Designing a nanobody against a Bacteriovoracales response regulator

The target is a response regulator receiver domain protein from Bacteriovoracales.

Target sequence: MEKTDLKIMIVDDSEMARTSTKDILEQEGYEVVATVGNAQEALKLSFELNPNLFIIDVVMPQVSGLELAESIVNNFMDAKVIMMSSLDIETVCIDSISTGAQDFLVKPFKKEDLLKSVEKMMHDMIQEQAS

Starting nanobody, numbered sequentially along the chain: EVQLVESGGRLVRTGGSLRLSCAASGRTFSIYYMGWFRQAPGKEREVVAAIFWKNGDTWHADFVKGRFTISRDNAKNTVYLQMNSLKPEDTAVYYCAADVRGPYGLSKRYWGQGTQVTVSS

The two are predicted to dock like this:
């Protein structure tokens, strides 16, 4: 599996957060196919661009990141989800994992933590393909 | 391989209704969702509605919500798009798509040839 096989969508209502996360990933050779500010646009572009990795902020207006992640996991079964939140509390982490998200990052996170999480997603994809 | 054949596109008046059909054949067991896309002249193709094969969940774009409804007939491997309250802005070629599981959560998409919908004043 090459880095170019990873098609990343970033979903966060903060433009600064979207840009920062995108810049980190692109500097490391990953492809960010879309950055979006809300759940409805995220789903629309998912049908259009077929991302296989989603990085989703928990707190968003109208439809929460947890609701979006549940929809993605249930409907895009082989896609991976990393949740992000400024809320570092046990219930948010448990809720994120309970929706089927594969990892959780607390904001602000270090560049290395983001990249480590993405590498874990690629490793899991490789292992699942081999099964 | 999956083959898709759309039908039902025609000229209708503003406010009218139309039903599009898309019949899937071939290796249809591997489809995980089907959808309708549209492309107006000079515009990019955009998703209109989708239906997930496993559970029948549907998604509709905001610009058609309340007017268009996607549905399916699993016995015939066919998806429908019921289009009500049509507007001139709905004029486009409508394409059926089917997404099949690929490696690493990437999908392979198959397209029909499209069916023209024209909405007149």
């Amino acid at each position: 599996m090459e880095k170019t096989d990873l098609k990343i969508m970033i979903v966060d209502d903060s433009e600064m957060a979207r840009t920062s996360t995108k810049d980190i990933l692109e500097q490391e050779g990953y492809e960010v196919v879309a950055t979006v500010g809300n759940a409805q646009e995220a789903l629309k572009l998912s049908f259009e661009l077929n991302p296989n990795l989603f990085i989703i902020d928990v707190v968003m207006p109208q439809v929460s990141g947890l609701e979006l992640a549940e929809s993605i996991v249930n409907n895009f079964m082989d896609a991976k989800v990393i949740m992000m939140s400024s809320l570092d509390i046990e219930t948010v982490c448990i809720d994120s994992i309970s929706t089927g998200a594969q990892d959780f990052l607390v904001k602000p996170f270090k560049k290395e933590d983001l990249l480590k999480s993405v590498e874990k997603m690629m490793h899991d994809m490789i292992q699942e393909q081999a099964s | 391989e999956v083959q898709l054949v759309e039908s039902g596109g025609r000229l209708v008046r503003t406010g009218g209704s139309l039903r599009l059909s898309c019949a899937a054949s071939g290796r249809t067991f591997s489809i995980y969702y089907m959808g309708w896309f549209r492309q107006a002249p000079g515009k990019e193709r955009e998703v209109v509605a989708a239906i997930f094969w496993k559970n029948g969940d549907t998604w509709h774009a905001d610009f058609v919500k309340g007017r268009f409804t996607i549905s399916r007939d699993n016995a015939k491997n066919t998806v429908y798009l019921q289009m009500n309250s049509l507007k001139p802005e709905d004029t486009a070629v409508y394409y059926c798509a089917a997404d099949v599981r690929g490696p690493y959560g990437l999908s392979k998409r198959y397209w029909g040839q499209g069916t023209q919908v024209t909405v007149s004043s």

All structures and binding effects described here are computational predictions, not experimental measurements.

Q: What does R109N, in the nanobody's CDR3, do to the starting design?

A: It is predicted to weaken binding. Arg109 hydrogen-bonds to target Asn50 and the backbone of target Phe47, while the shorter asparagine keeps only the Asn50 bond. Binder Trp59 and Leu106 also lose some packing. The starting design remains the parent, on which the next variant is built.

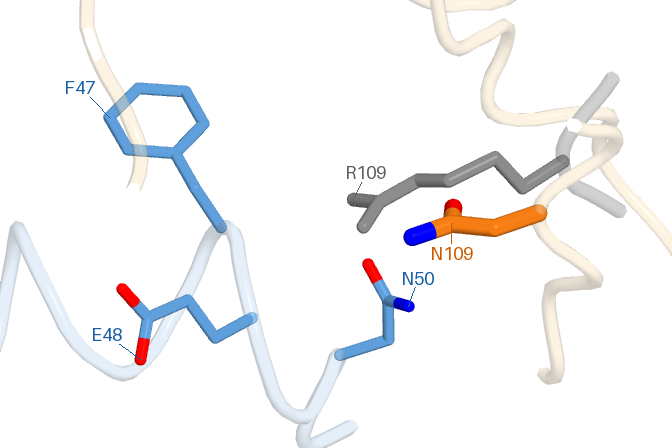
R109N near target Phe47, Glu48 and Asn50, with the old side chain gray, the new one orange and target residues blue. Dashes in these pictures mark polar contacts in a single prediction; the description keeps to bonds found in a majority of the models.

Q: How does A50H in CDR2 fare together with G102R and P103Q in CDR3?

A: This variant is a far poorer predicted binder and is dropped. In the parent, Ala50 lies against target Phe47, while Gly102 and Pro103 make little contact. Histidine may crowd Phe47, but the variant cannot be placed reliably on the target, so the cause is uncertain.

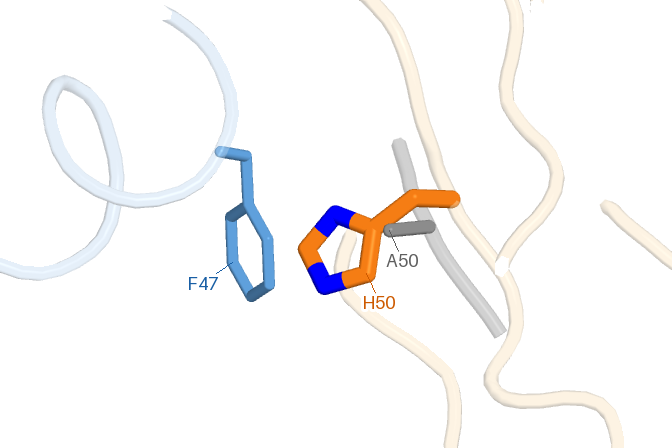
A50H beside target Phe47.

Q: What follows from Y33F in CDR1 with R101K and Y104F in CDR3?

A: Predicted binding is essentially unchanged, and the parent stays. Phe33 still meets target Phe47 and Phe76, although it lacks the hydroxyl to bond with target Asn50. Lys101 preserves the salt bridge to target Asp78, and Phe104 keeps the tyrosine's packing and backbone hydrogen bonds. Retaining the rings and the charge appears sufficient.

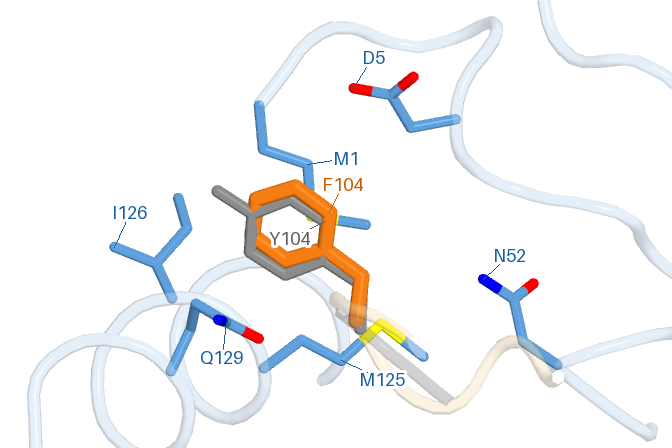
Y104F among target Met1, Asn52, Met125, Ile126 and Gln129.

Q: What happens when Y33W is combined with K54D and D57N in CDR2?

A: The combination is predicted to strengthen binding and becomes the parent. Trp33 keeps only the contact with target Phe47, and Asp54 largely loses the lysine's contact with target Met77. However, Asn57 gains a hydrogen bond to target Asn75, and binder Asn55 gains one to the backbone of target Asn74. These bonds may help, though no substitution can be credited alone.

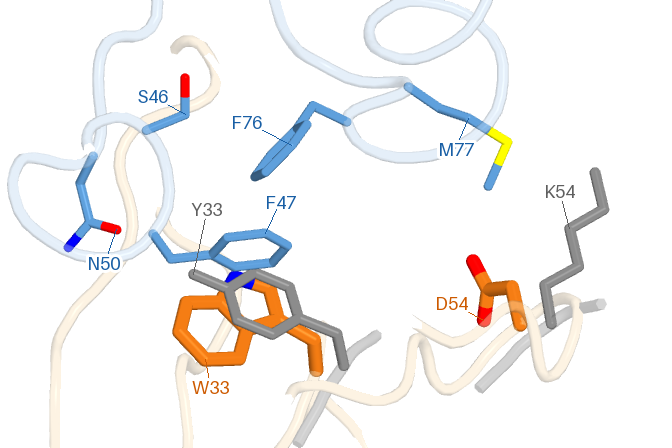
Y33W and K54D with target Phe47, Asn50, Phe76 and Met77.

Q: What is the effect of L106G in CDR3?

A: It is computed to be roughly neutral and is not kept. Leu106 rests against target Asp5 and Lys7, whereas glycine only grazes target Asn52. A hydrophobic side chain probably gains little from those charged neighbors.

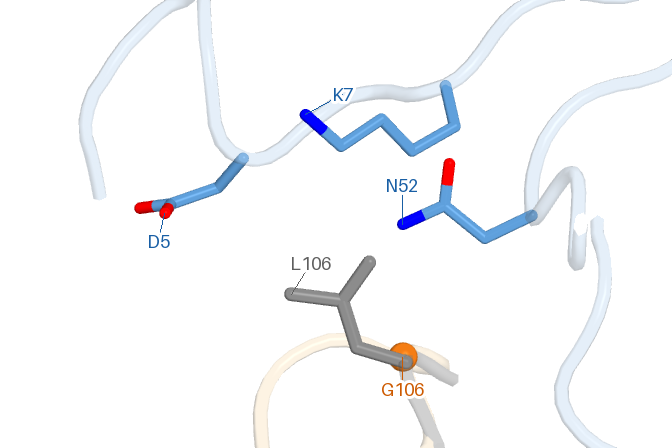
L106G near target Asp5, Lys7 and Asn52.

Q: How does Y32M in CDR1 compare with the parent?

A: It is predicted to bind better and is carried forward. Tyr32 touches target Phe76 and hydrogen-bonds to the backbone of target Met77 and Asp78, while methionine merely brushes the latter two. The contacts do not explain the gain.

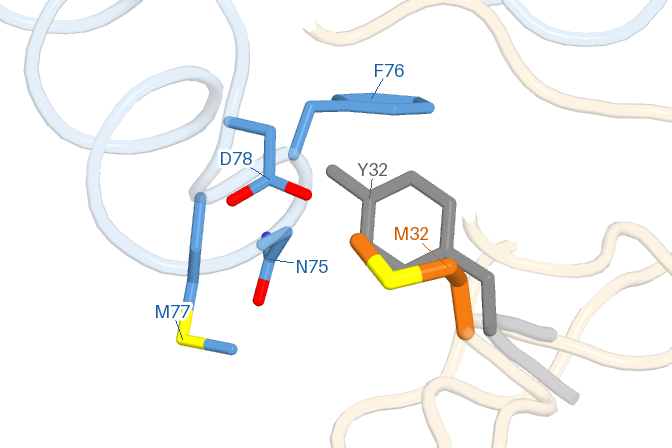
Y32M beside target Asn75, Phe76, Met77 and Asp78.

Q: What comes of W33Y, F52L and S107F, one in each CDR?

A: Together they are predicted to impair binding, so the parent stands. Tyr33 shifts toward target Asn75 and Phe76, and Leu52 retains only Asn75, leaving neither against target Phe47. Phe107 replaces a hydrogen bond to target Asn50 with packing, and binder Asn55 loses its hydrogen bonds. Uncovering Phe47 plausibly contributes, and a new salt bridge from binder Glu46 to target Lys44 does not offset the losses.

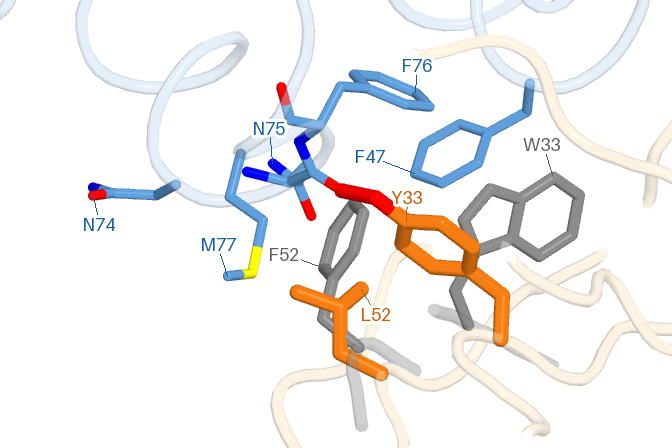
W33Y and F52L with target Phe47, Asn75 and Phe76.

Q: What does W33V do on its own?

A: It is computed to be strongly unfavorable, and Trp33 is retained. The broad indole ring lies against target Phe47, which the small, branched valine scarcely reaches. As the only substitution, it suggests that position 33 needs a large, probably aromatic, side chain.

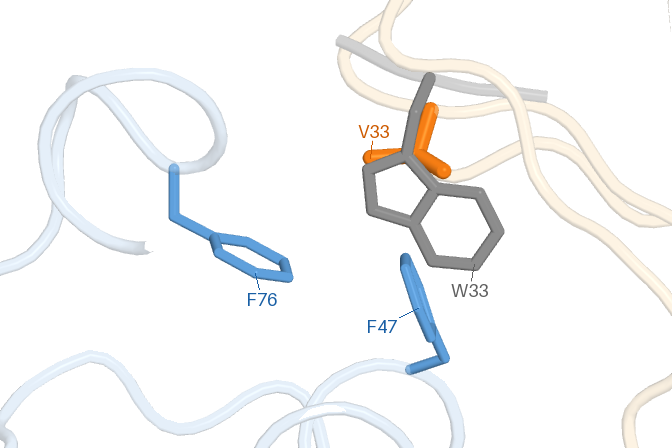
W33V near target Phe47 and Phe76.

Q: How does the design respond to L106R?

A: Predicted binding stays about level, and the parent is unchanged. Arginine leaves the leucine's contacts, here target Asp5 and Asn52, and only skims target Met77, Asp78 and Gln129. As with glycine, the result suggests that this side chain contributes little.

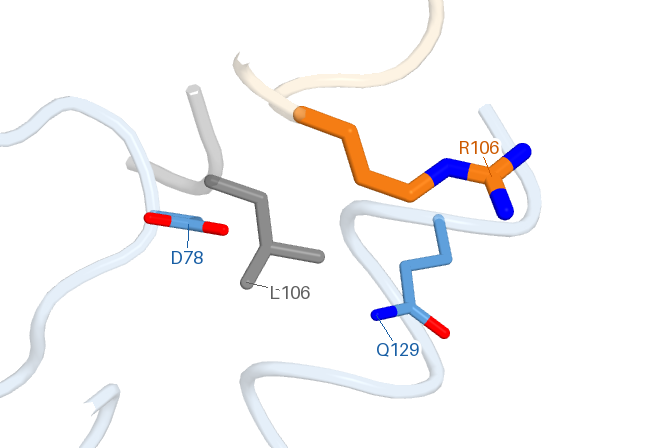
L106R near target Asp78 and Gln129, with the parent laid onto the variant's pose.

Q: And if L106R comes with M32L and K108Y?

A: Predicted binding hardly moves, and none of these is adopted. Leu32 settles against target Met77 more closely than methionine does, but Arg106 makes only glancing contact. Binder position 108 has no lasting partner as either lysine or tyrosine.

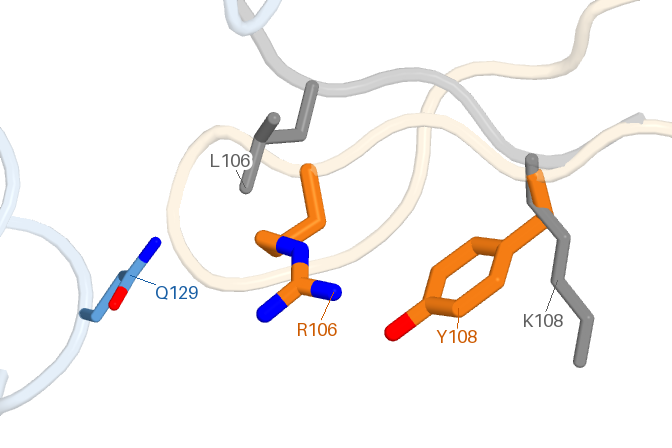
L106R and K108Y with target Gln129, the parent superimposed on the variant's pose.

Q: What results from F52Y and W59R in CDR2 plus G102Y in CDR3?

A: The variant is predicted to bind much worse and is discarded. In the parent, Phe52 contacts target Phe47, Asn75 and Phe76, and Trp59 covers target Leu43, Lys44 and Phe47; Gly102 is barely involved. Arginine at 59 would replace an aromatic surface with a positive charge near Lys44. That is a plausible cost, but there is no dependable model of this complex to check it against.

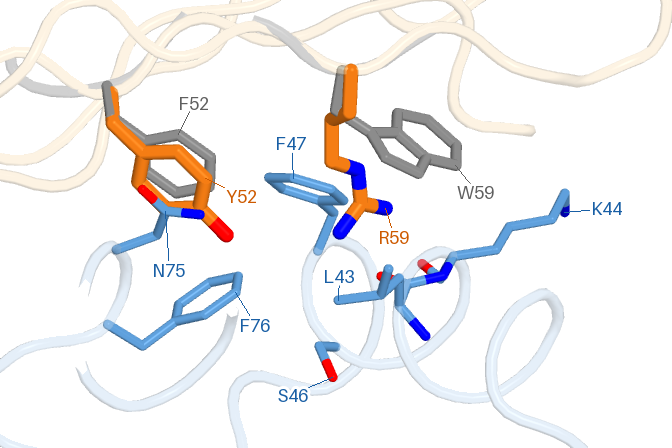
W59R and F52Y laid onto the parent's pose, near target Leu43, Lys44, Phe47, Asn75 and Phe76.

Q: What does Y104K change in CDR3?

A: It yields a poorer predicted binder, so Tyr104 stays. Lysine keeps the backbone hydrogen bonds to target Asn52 and Gln129 and adds a salt bridge to target Asp5. It gives up the ring's packing against target Met125, Ile126 and Gln129. Since phenylalanine preserves that packing, the ring seems to matter more than either the hydroxyl or a new charge pair.

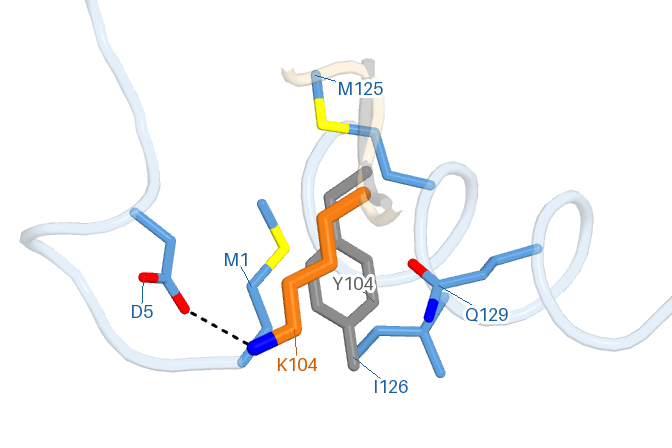
Y104K among target Met1, Asp5, Met125, Ile126 and Gln129.

Q: How do A50V, F52M and G102L perform together?

A: They are predicted to weaken binding and are set aside. Val50 still touches target Phe47, and Leu102 finds no stable partner. Met52 loses the ring's contacts with target Phe47 and Phe76, and binder Asn55 loses its bonds to target Asn74 and Asn75. The Leu52 variant shows the same pattern, suggesting that Phe52 both covers the aromatic patch and positions CDR2.

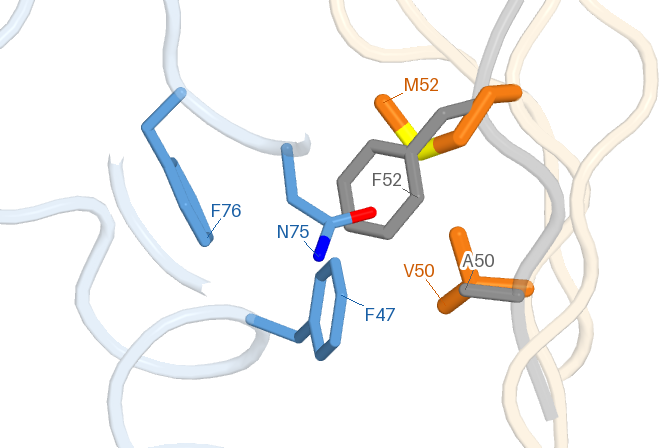
F52M and A50V beside target Phe47, Asn75 and Phe76.

Q: What is the outcome of M32L with the CDR3 substitutions D99N and R109N?

A: This set is predicted to improve binding and becomes the parent. Asn99 hydrogen-bonds to target Asn50, which aspartate hardly reaches, and Asn109 keeps both of the arginine's hydrogen bonds. Leu32 stays peripheral, and binder Val47 loses contact with target Glu48. R109N alone is computed to be unfavorable in the starting design, so context seems to matter; Asn99 may help, but its effect is not isolated.

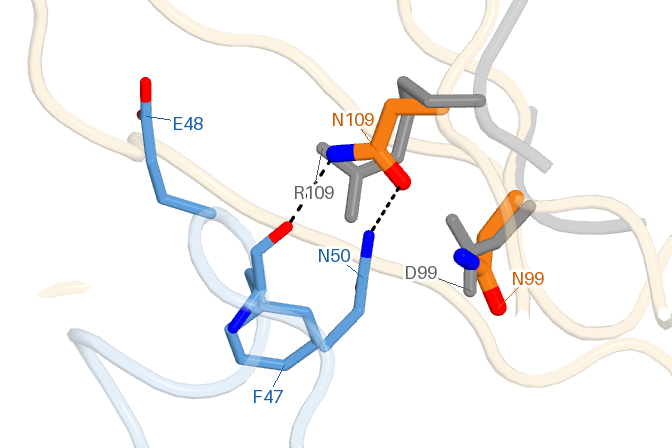
R109N and D99N with target Phe47, Glu48 and Asn50.

Q: Where do W33E, R101Y and S107M leave the design?

A: They are predicted to impair binding severely and are not kept. The substitutions remove the indole that meets target Phe47 and the charge that pairs with target Asp78, and add bulk near target Asn50. Losing Trp33 could be enough, judging by W33V, but no reliable bound arrangement emerges to show the new contacts.

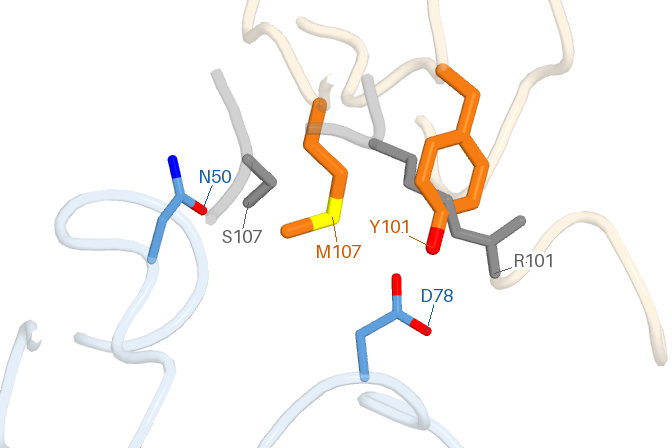
S107M and R101Y laid onto the parent's pose, near target Asn50 and Asp78.

Q: What about P103E, L106R and S107G, all in CDR3?

A: The variant is predicted to bind about as well as the parent, which is retained. Glu103 moves against target Gln129, and the Gly107 backbone bonds to target Asn50. Arg106 hydrogen-bonds to the backbone of target Leu49 and Asn50 but sits near target Lys7. Repulsion between those positive charges may cancel the added contacts.

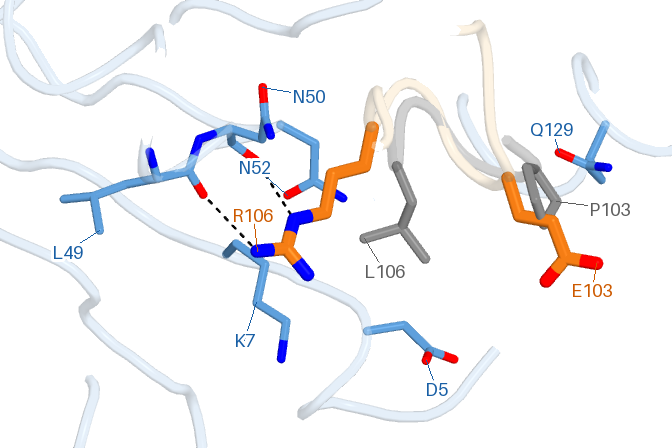
L106R and P103E with target Lys7, Leu49, Asn50, Asn52 and Gln129.

Q: How do G105D, S107T and N109D in CDR3 affect the design?

A: They are computed to be unfavorable, and the parent is kept. Unlike glycine, Asp105 forms a salt bridge with target Lys80, but it also brings negative charge close to target Asp78 and Glu128. Thr107, like serine, makes little contact, and Asp109 loses the bond to the backbone of target Phe47. Repulsion and the loss of a hydrogen-bond donor could both contribute.

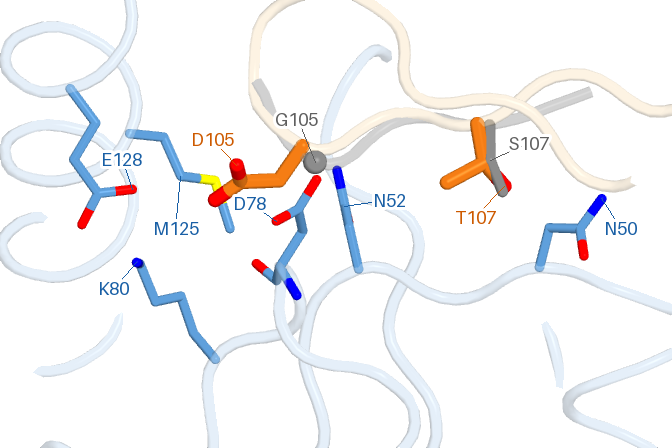
G105D and S107T near target Asn50, Asp78, Lys80 and Glu128.

The best design overall carries Y32L, Y33W, K54D, D57N, D99N and R109N. It is a far better predicted binder than the starting nanobody, and its interface is modelled with confidence.

Final sequence: EVQLVESGGRLVRTGGSLRLSCAASGRTFSILWMGWFRQAPGKEREVVAAIFWDNGNTWHADFVKGRFTISRDNAKNTVYLQMNSLKPEDTAVYYCAANVRGPYGLSKNYWGQGTQVTVSS

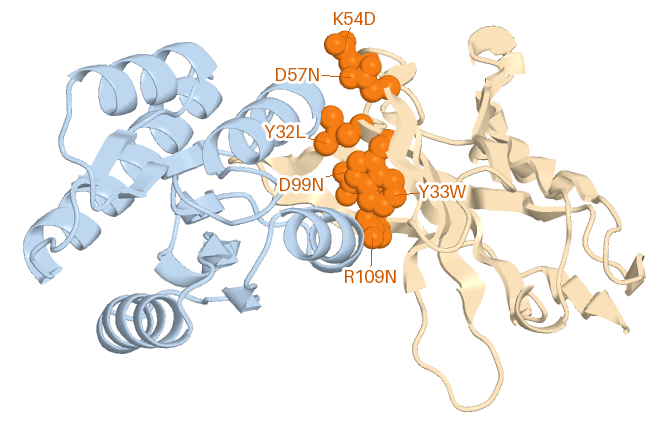
The final complex, with the target pale blue, the binder pale orange and side chains that differ from the start as orange spheres.

The predictions favor a binder that surrounds target Phe47 with hydrophobic side chains: aromatic Trp33, Phe52 and Trp59, small Ala50, and framework Phe37 and Val47. They also favor an aromatic ring at binder position 104, against target Met1, Met125, Ile126 and Gln129.

Around these patches, the favored design uses neutral amides for hydrogen bonding, with binder Asn55 and Asn57 at target Asn75, and binder Asn99 and Asn109 at target Asn50. Positive charges at binder positions 45 and 101 pair with target Glu48 and Asp78, respectively. Methionine or leucine suits binder position 32, while position 106 tolerates very different residues.

The predictions argue against a small side chain at binder position 33 or lysine at 104. Less directly, because the evidence comes from combined substitutions, they discourage removing the rings at 52 and 59, adding bulk at 50 and 102, and placing acidic residues at 33, 105 and 109.